Designing a Helical Minibinder for the HD Domain of Ribonuclease Y

The target was the HD domain of ribonuclease Y, a bacterial RNA-cleaving enzyme, from Fervidobacterium nodosum. The site was a largely nonpolar surface formed by helices near both ends of the domain and their adjoining loops.

Target sequence: VLAHSVEVAQIAGLLAAELGLNVDKAKRGGLLHDIGKAIDHEVEGSHTDIGAEMLKRYGESDEIINMVMAHHGQEEPITPEAAIVAAADAISAA

Starting binder, 68 residues: NESNKEYIRKLTKKVKKAVKKVRKKGRKLRKKLYKELGYTDPEEIEREVLKFMIKELKEELIQIFRNQ

Co-folded model of the target and the binder:
């Protein structure tokens, strides 16, 4: 999970920089997008829901939480950076 | 606001299409490299495929964002 999340963050940041988007936001969204997998070994449920709940508990912004929820299509992206994180994830996973 | 939501929705659709196209090209390159090089160094093959897909995706996204 960590190595994948770092790779997604790096790809998302690179794409954001090329496109003139918010690099830090893209990197943070990429790094955090799978955080639910890091803690879920006994709880049934989508890792995106678990991750979003954890990020909300620790005070992350709605934009970052939206990136977590949107990368598998559970919410519509609300920023272009969310679309970029989802794209980076899809490429990293291929 | 609603105008921004529609913009992001349209952008997301275009990005998803670009990702599908790039992943298809990536699968073709992956198949070619394994055929040519075998299974001796799969980490190097996968690294090359990823680099290729990142380059292709960047080119697609530049076009998408430039037209906005």
């Amino acid at each position: 999970v960590l190595a994948h999340s770092v790779e997604v963050a790096q790809i998302a940041g690179l794409l954001a920089a090329e496109l003139g988007l918010n690099v830090d936001k893209a990197k943070r969204g990429g790094l955090l997008h799978d955080i639910g997998k890091a803690i879920d070994h006994e709880v049934e449920g989508s890792h995106t829901d678990i991750g979003a709940e954890m990020l909300k508990r620790y005070g992350e912004s709605d934009e970052i939480i939206n990136m977590v929820m949107a990368h598998h299509g559970q919410e519509e992206p609300i920023t272009p950076e969310a679309a970029i994180v989802a794209a980076a994830d899809a490429i990293s996973a291929a | 606001n609603e105008s921004n939501k529609e913009y992001i929705r349209k952008l997301t659709k275009k990005v998803k299409k670009a990702v599908k196209k790039v992943r298809k090209k990536g699968r073709k390159l992956r198949k070619k490299l394994y055929k040519e090089l075998g299974y001796t160094d799969p980490e190097e093959i996968e690294r090359e495929v990823l680099k290729f897909m990142i380059k292709e995706l960047k080119e697609e996204l530049i076009q998408i964002f430039r037209n906005q």

Every structure and outcome described here came from a prediction model, and no binding was measured.

The binder laid two helices across the site. Helix 1 ran from the target's Pro77–Pro80 stretch past Ala87 and Ile91 to Ala94, the last residue of the target sequence. Helix 2 ran back over the target's Glu7, Ile11, Leu15, Glu18 and Leu19. Each mutant was compared with the template, meaning the best binder up to that point. Its substitutions were made together, so their individual effects could only be inferred.

1. N4V+R23K+R30Y ranked far lower than the starting design. The model could not place this mutant reliably, so only the old contacts offered clues. Binder Asn4 had grazed target Ile78, Arg23 had rested on target Ala94, and Arg30 had hydrogen-bonded to that alanine's backbone. Lysine keeps the charge but lacks arginine's broad guanidinium group, and tyrosine is neutral and stiffer. Together they may have loosened this end of helix 1.

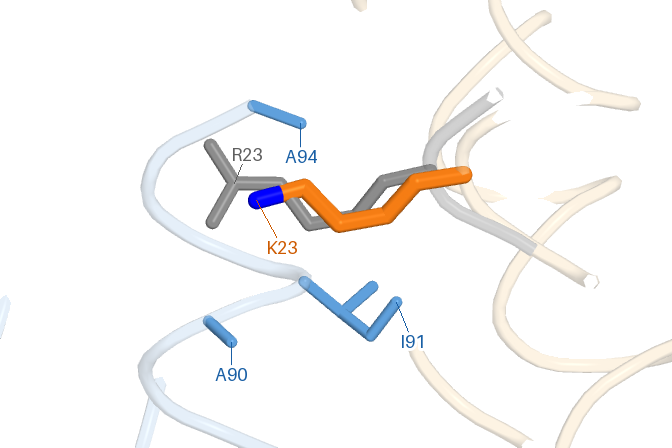
R23K near target Ala90, Ile91 and Ala94, with the old side chain gray, the new one orange and target residues blue. These views use one predicted model apiece and draw its polar contacts as dashes; the description keeps to bonds found in a majority of the models.

2. N4R+T12S+F65M was more likely to bind, by the model, and became the template. Binder Arg4 brushed target Ile78, Thr79 and Pro80, while Ser12 kept threonine's contact with target Pro77. Phe65 had covered target Leu19, Leu21, Pro80 and Ile84, but Met65 met only Leu19. Elsewhere, binder Arg23 gained packing and a backbone hydrogen bond with target Ala90, while Leu57 and Leu61 lost touch with target Ala87 and Ile84, respectively. Flexible methionine may have let the helices settle differently, though these mixed changes did not clearly explain the gain.

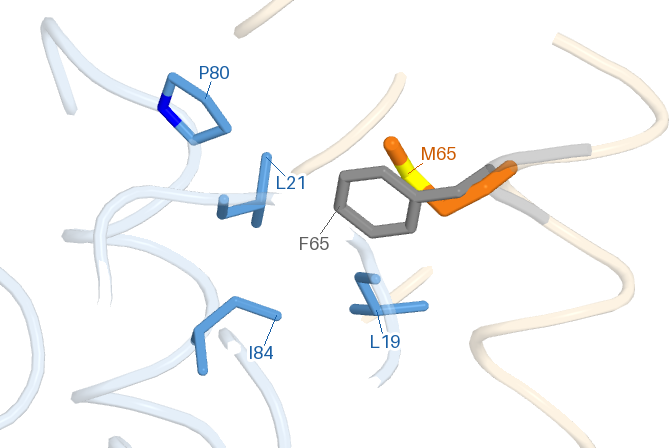
F65M beside target Leu19, Leu21, Pro80 and Ile84.

3. With V15D+M53V+L61M, predicted affinity decreased sharply, and no trustworthy complex emerged. Binder Val15 had lain lightly against target Ala83 and Ala87, whose methyl groups offer nothing to compensate an aspartate's charge. On helix 2, Met53 had reached target Ile91 and Ala94, which a short valine might not do. L61M was chemically milder, but reshaped the side chain facing target Leu15 and Leu19.

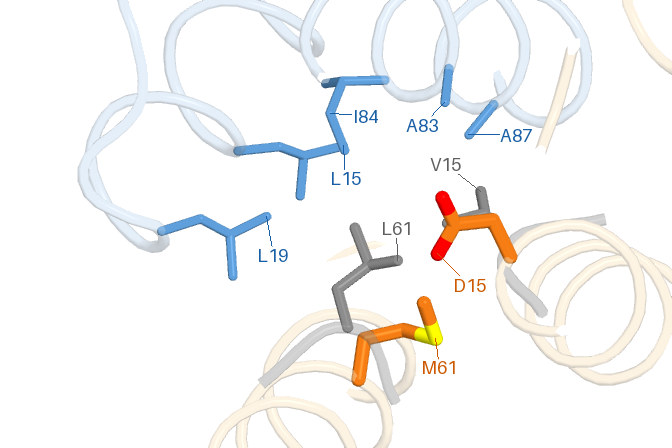
L61M and V15D overlaid on the template's pose, with target Leu15, Leu19, Ala83, Ile84 and Ala87.

4. I8L+L50G+L61M was predicted to be very harmful, leaving the binder's position uncertain. Binder Leu50 had bridged target Glu7 and Ile91. Glycine removes that side chain altogether and tends to destabilize helices, making it a plausible culprit. The other substitutions stayed hydrophobic but altered the shapes presented by binder position 8 to target Pro77–Pro80, and by position 61 to target Leu15 and Leu19.

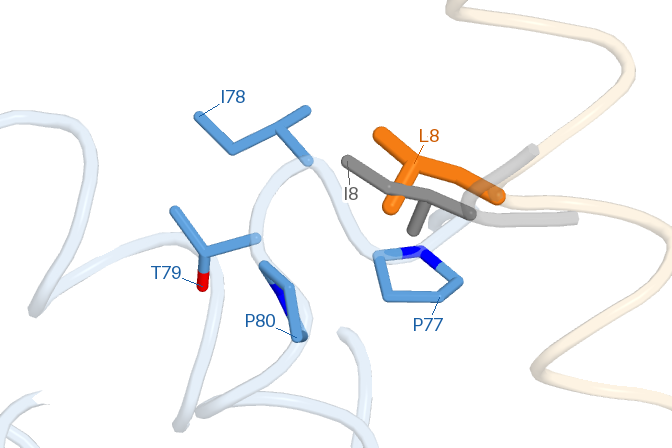
I8L against target Pro77, Ile78, Thr79 and Pro80.

5. R4W+R23H+K58R ranked well below the template and gave no dependable pose. Histidine is shorter than arginine and mostly uncharged, so it probably could not reproduce the hold of binder Arg23 on target Ala90 and Ala94. Tryptophan put a large ring at binder position 4, which had only skimmed the target. K58R kept a positive charge beside target Glu18 and looked the gentlest of the three.

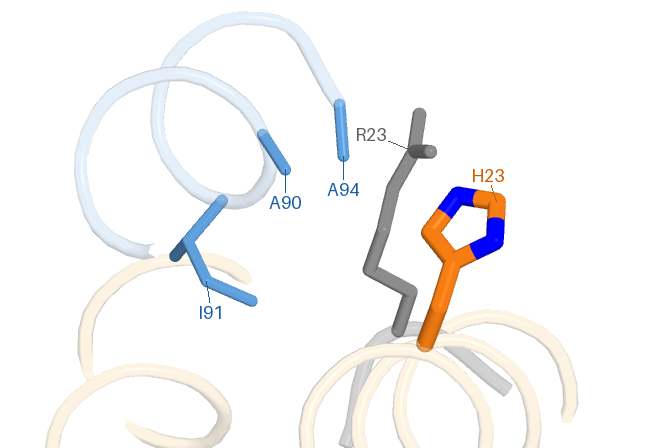
R23H near target Ala90, Ile91 and Ala94.

6. The model judged R30K+L50I+L57R much less likely to bind and settled on no clear arrangement. Binder Leu57 and Leu50 had both packed against target Ile91. Arginine at 57 would bring a charge into that greasy contact, where shedding its water would be costly. Isoleucine at 50 branches closer to the backbone than leucine, and lysine at 30 might not preserve the hydrogen bond to target Ala94.

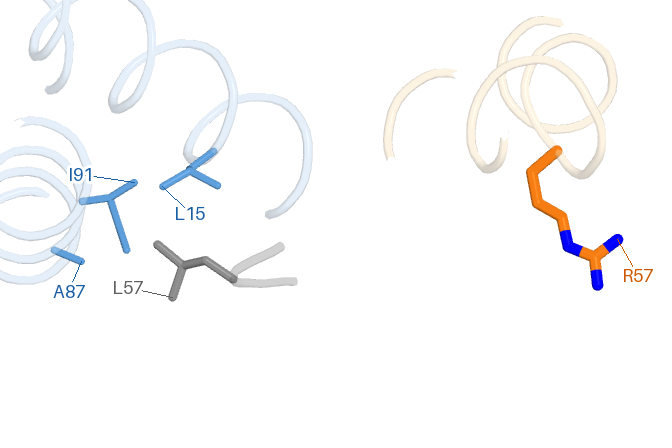
L57R superimposed on the template's pose, with target Leu15, Ala87 and Ile91.

7. For S12D+L50V+L57E, predicted affinity fell steeply, and the binding geometry was unresolved. Binder position 57 now offered a negative charge to target Ile91. Taken with mutant 6, this suggested that neither sign of charge suited the spot, although both mutants also changed Leu50. Valine shortened that side chain, and aspartate at binder position 12 added another charge next to nonpolar target Pro77.

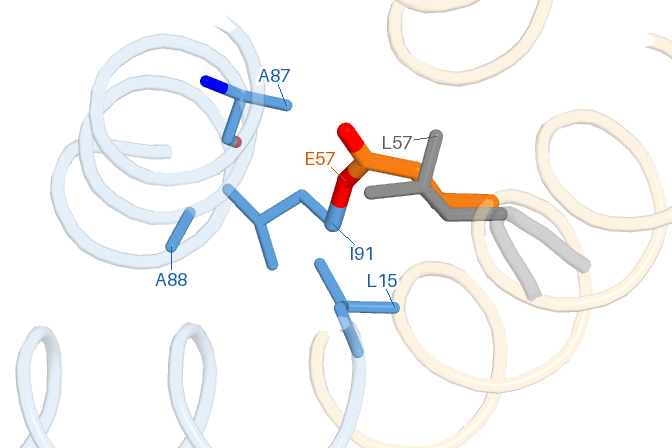
L57E among target Leu15, Ala87, Ala88 and Ile91.

8. R9Y+V15Y+I62H dropped far down the ranking, with no credible placement on the target. Tyrosine is much larger than binder Val15 and may not have fitted over target Ala83 and Ala87. The mutant also gave up the glancing contact of binder Arg9 with target Glu76, a favorable pairing of charges, and replaced Ile62, which had leaned on target Glu18.

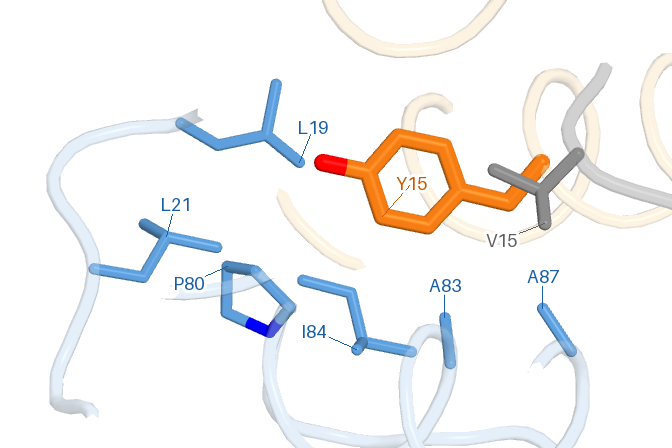
V15Y with target Leu19, Leu21, Pro80, Ala83, Ile84 and Ala87.

9. R23F+I54F+L61I was strongly harmful in the prediction, and its pose was too uncertain to interpret. Phenylalanine cannot donate the side-chain hydrogen bond that binder Arg23 had made to target Ala90. At binder position 54, the same ring may have crowded target Ile11. Isoleucine at 61 kept leucine's volume but moved its branch, possibly spoiling the fit against target Leu15 and Leu19.

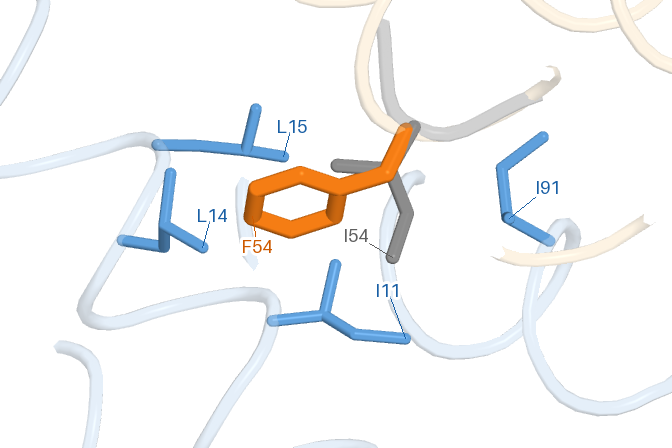
I54F mapped onto the template's pose, with target Ile11, Leu14, Leu15 and Ile91.

10. I8L+R23E+R30E was far less likely to bind, by the model, which found no convincing complex. Both binder arginines had donated hydrogen bonds to the target backbone, at Ala90 and Ala94. A charged glutamate cannot donate such bonds and would tend to repel carbonyl oxygens. I8L again changed the contact with target Pro77–Pro80, but its drastic companions obscured whether it mattered.

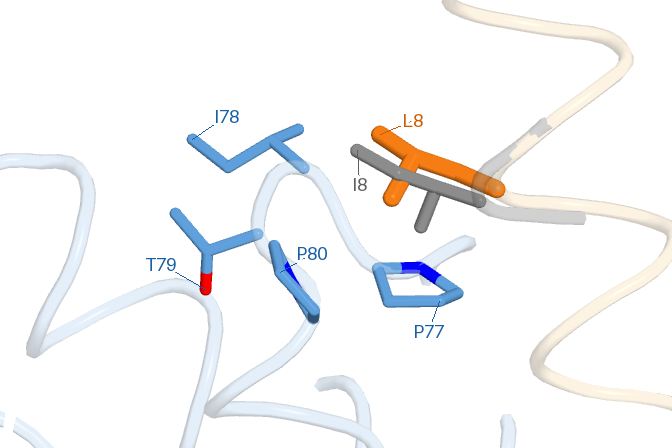
I8L alongside target Pro77, Ile78, Thr79 and Pro80.

11. R30N+L57I+K58M brought a large decrease in predicted affinity, with no reliable structure for the pair. Asparagine can donate hydrogen bonds, but was probably too short to reach target Ala94 from binder position 30. Methionine kept a long side chain at 58 while removing the positive charge near target Glu18. Isoleucine at 57 remained nonpolar, though it would meet target Ile91 with a different shape.

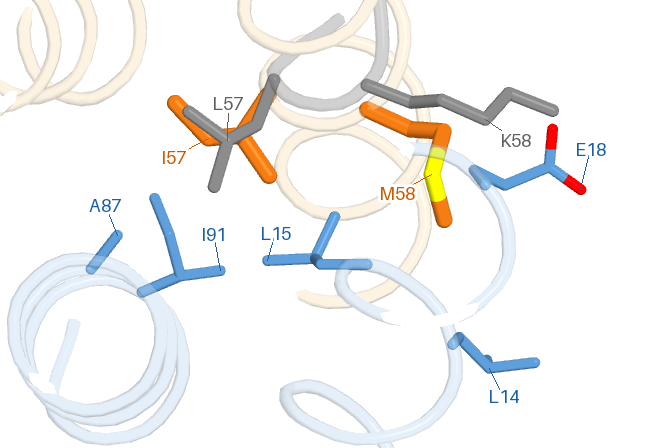
K58M and L57I near target Leu14, Leu15, Glu18, Ala87 and Ile91.

12. S12G+V19L+R30Y ranked much lower, and the model could not say where it sat. Binder Val19 had packed on target Ala87, and a longer leucine may have pushed helix 1 away. Glycine at 12 removed the side chain touching target Pro77 and probably weakened the helix. As in mutant 1, tyrosine replaced the binder arginine that had bonded to target Ala94.

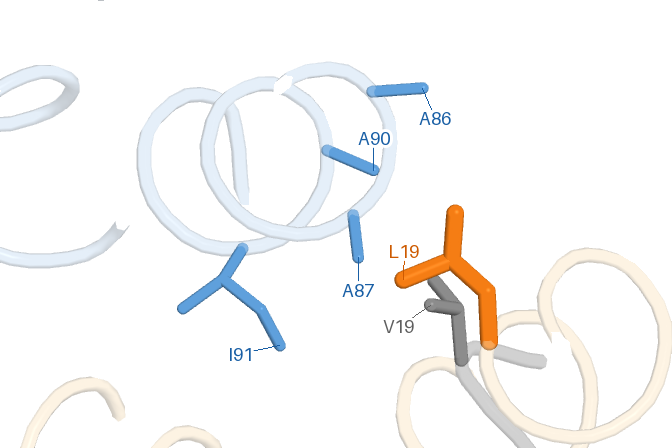
V19L facing target Ala86, Ala87, Ala90 and Ile91.

13. I8R+L50M+L61Q was predicted to do severe harm and yielded no firm pose. Binder Ile8 had nestled along target Pro77–Pro80, and Leu61 against target Leu15 and Leu19. Making one charged and the other polar probably weakened hydrophobic packing on both helices at once. Methionine at 50 was a more conservative replacement opposite target Glu7 and Ile91.

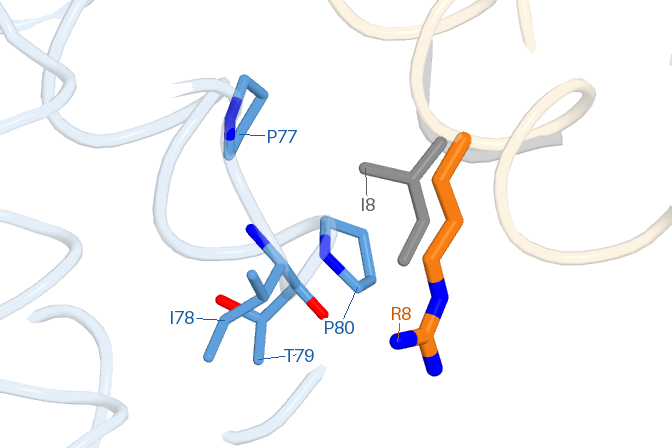
I8R laid over the template's pose, with target Pro77, Ile78, Thr79 and Pro80.

14. N1S+V15T+I54V increased predicted affinity and was carried forward as the template. Binder position 1 made no lasting target contact before or after. Thr15, similar in shape to valine, still grazed target Ala83 and Ala87, and the smaller Val54 still packed on target Ile11. Binder Leu57 gained contact with target Leu15 and Ala87, and Leu61 regained target Ile84. Trimming position 54 may have let helix 2 seat more snugly, though no mutant tested that alone. Binder Arg23 lost its packing and hydrogen bond with target Ala90, so these were apparently dispensable.

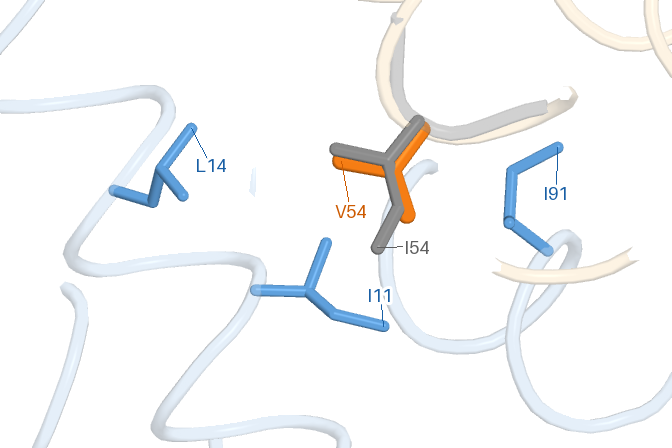
I54V beside target Ile11, Leu14 and Ile91.

15. Against this template, L11V+V19L+R30I was much less likely to bind in the model, and its placement was unreliable. Shortening binder Leu11 may have opened a gap at target Pro80, while lengthening Val19 again risked crowding target Ala87. Isoleucine at 30 had no side-chain donor for the backbone of target Ala94. Both V19L mutants also replaced Arg30, so the two effects could not be separated.

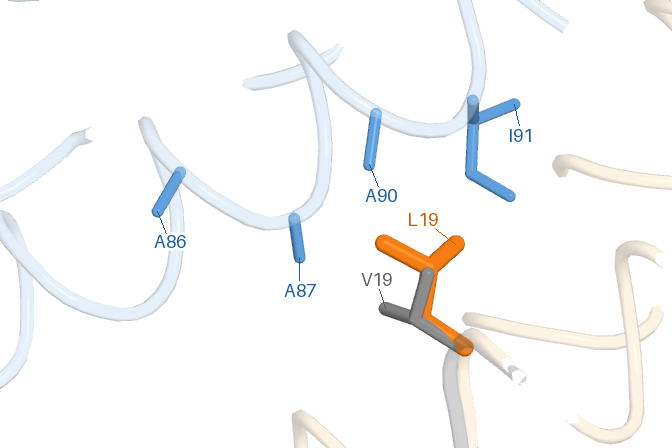
V19L overlaid on the template's pose, with target Ala86, Ala87, Ala90 and Ile91.

16. T15V+L57S+L61H lowered predicted affinity greatly and produced no well-defined complex. T15V merely restored a binder residue present in earlier templates, so suspicion fell on helix 2. Leu57 had covered target Leu15, Ala87 and Ile91, and Leu61 had covered target Leu15, Leu19 and Ile84. A small serine and a polar histidine would probably leave that hydrophobic patch poorly filled.

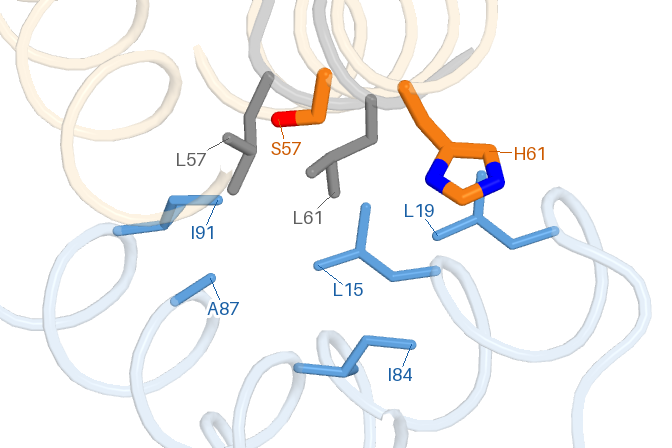
L61H and L57S with target Leu15, Leu19, Ile84, Ala87 and Ile91.

17. R23K+R30Q+L50Y ranked far below the template. Here the new contacts could be read. Binder Tyr50 hydrogen-bonded to target Glu7 and packed on Glu7 and Ile11, but gave up leucine's contact with Ile91. Binder Lys23 touched target Ala90 instead of Ala94, Gln30 had no consistent partner, and Leu57 lost target Leu15. The new hydrogen bond apparently could not make up for the lost packing and the release of target Ala94.

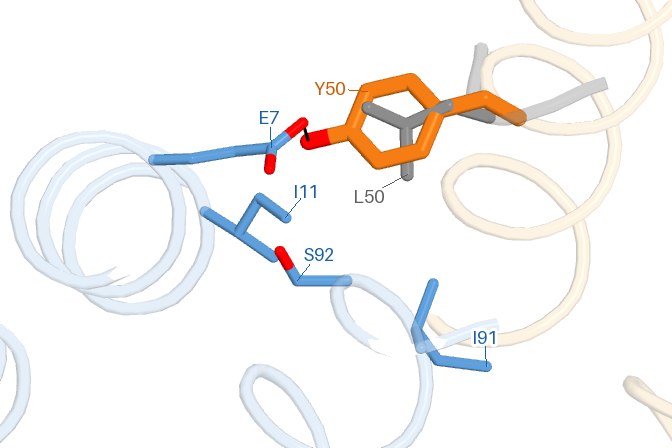
L50Y near target Glu7, Ile11, Ile91 and Ser92.

The best design was mutant 14, which ranked far higher than the start and had a confidently modelled interface. It carried N1S+N4R+T12S+V15T+I54V+F65M.

Final sequence: SESRKEYIRKLSKKTKKAVKKVRKKGRKLRKKLYKELGYTDPEEIEREVLKFMVKELKEELIQIMRNQ

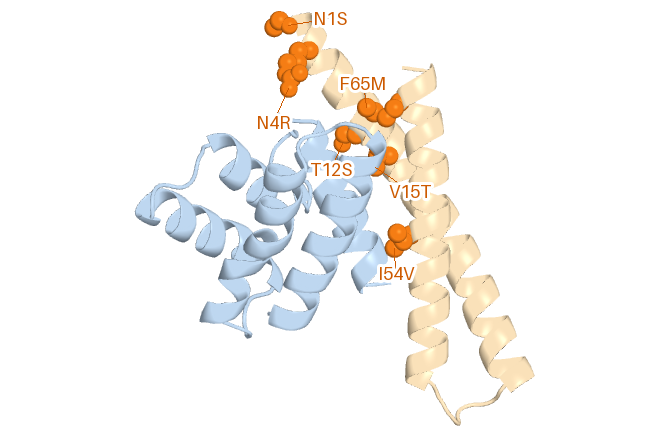
The final complex, with the target pale blue, the binder pale orange and side chains that differ from the start as orange spheres.

The predictions favored a hydrophobic core on binder helix 2: leucines at 50, 57 and 61, with Met53 and a compact Val54, covering target Ile11, Leu15, Leu19, Ile84, Ala87 and Ile91. Lys58 lay at its edge, against target Leu15 and Glu18. On helix 1, they favored Ile8 and Leu11 on the target's Pro77–Pro80 stretch, small side chains at 15 and 19 over target Ala83 and Ala87, and Val22 on target Ile91. Long arginines at 23 and 30 held target Ala94, by packing and a backbone hydrogen bond respectively, although this chain end might look different in the full-length enzyme.

The predictions disfavored mutants with charged or polar residues at binder positions 8, 57 and 61, aspartate at 15, aromatic rings at 15 or 54, or any tested replacement of Arg23, Arg30 or Leu50. Because substitutions always came in groups, these were patterns rather than proven rules for single residues. The gains came with modest changes around the core leucines, while those leucines and both arginines stayed in place.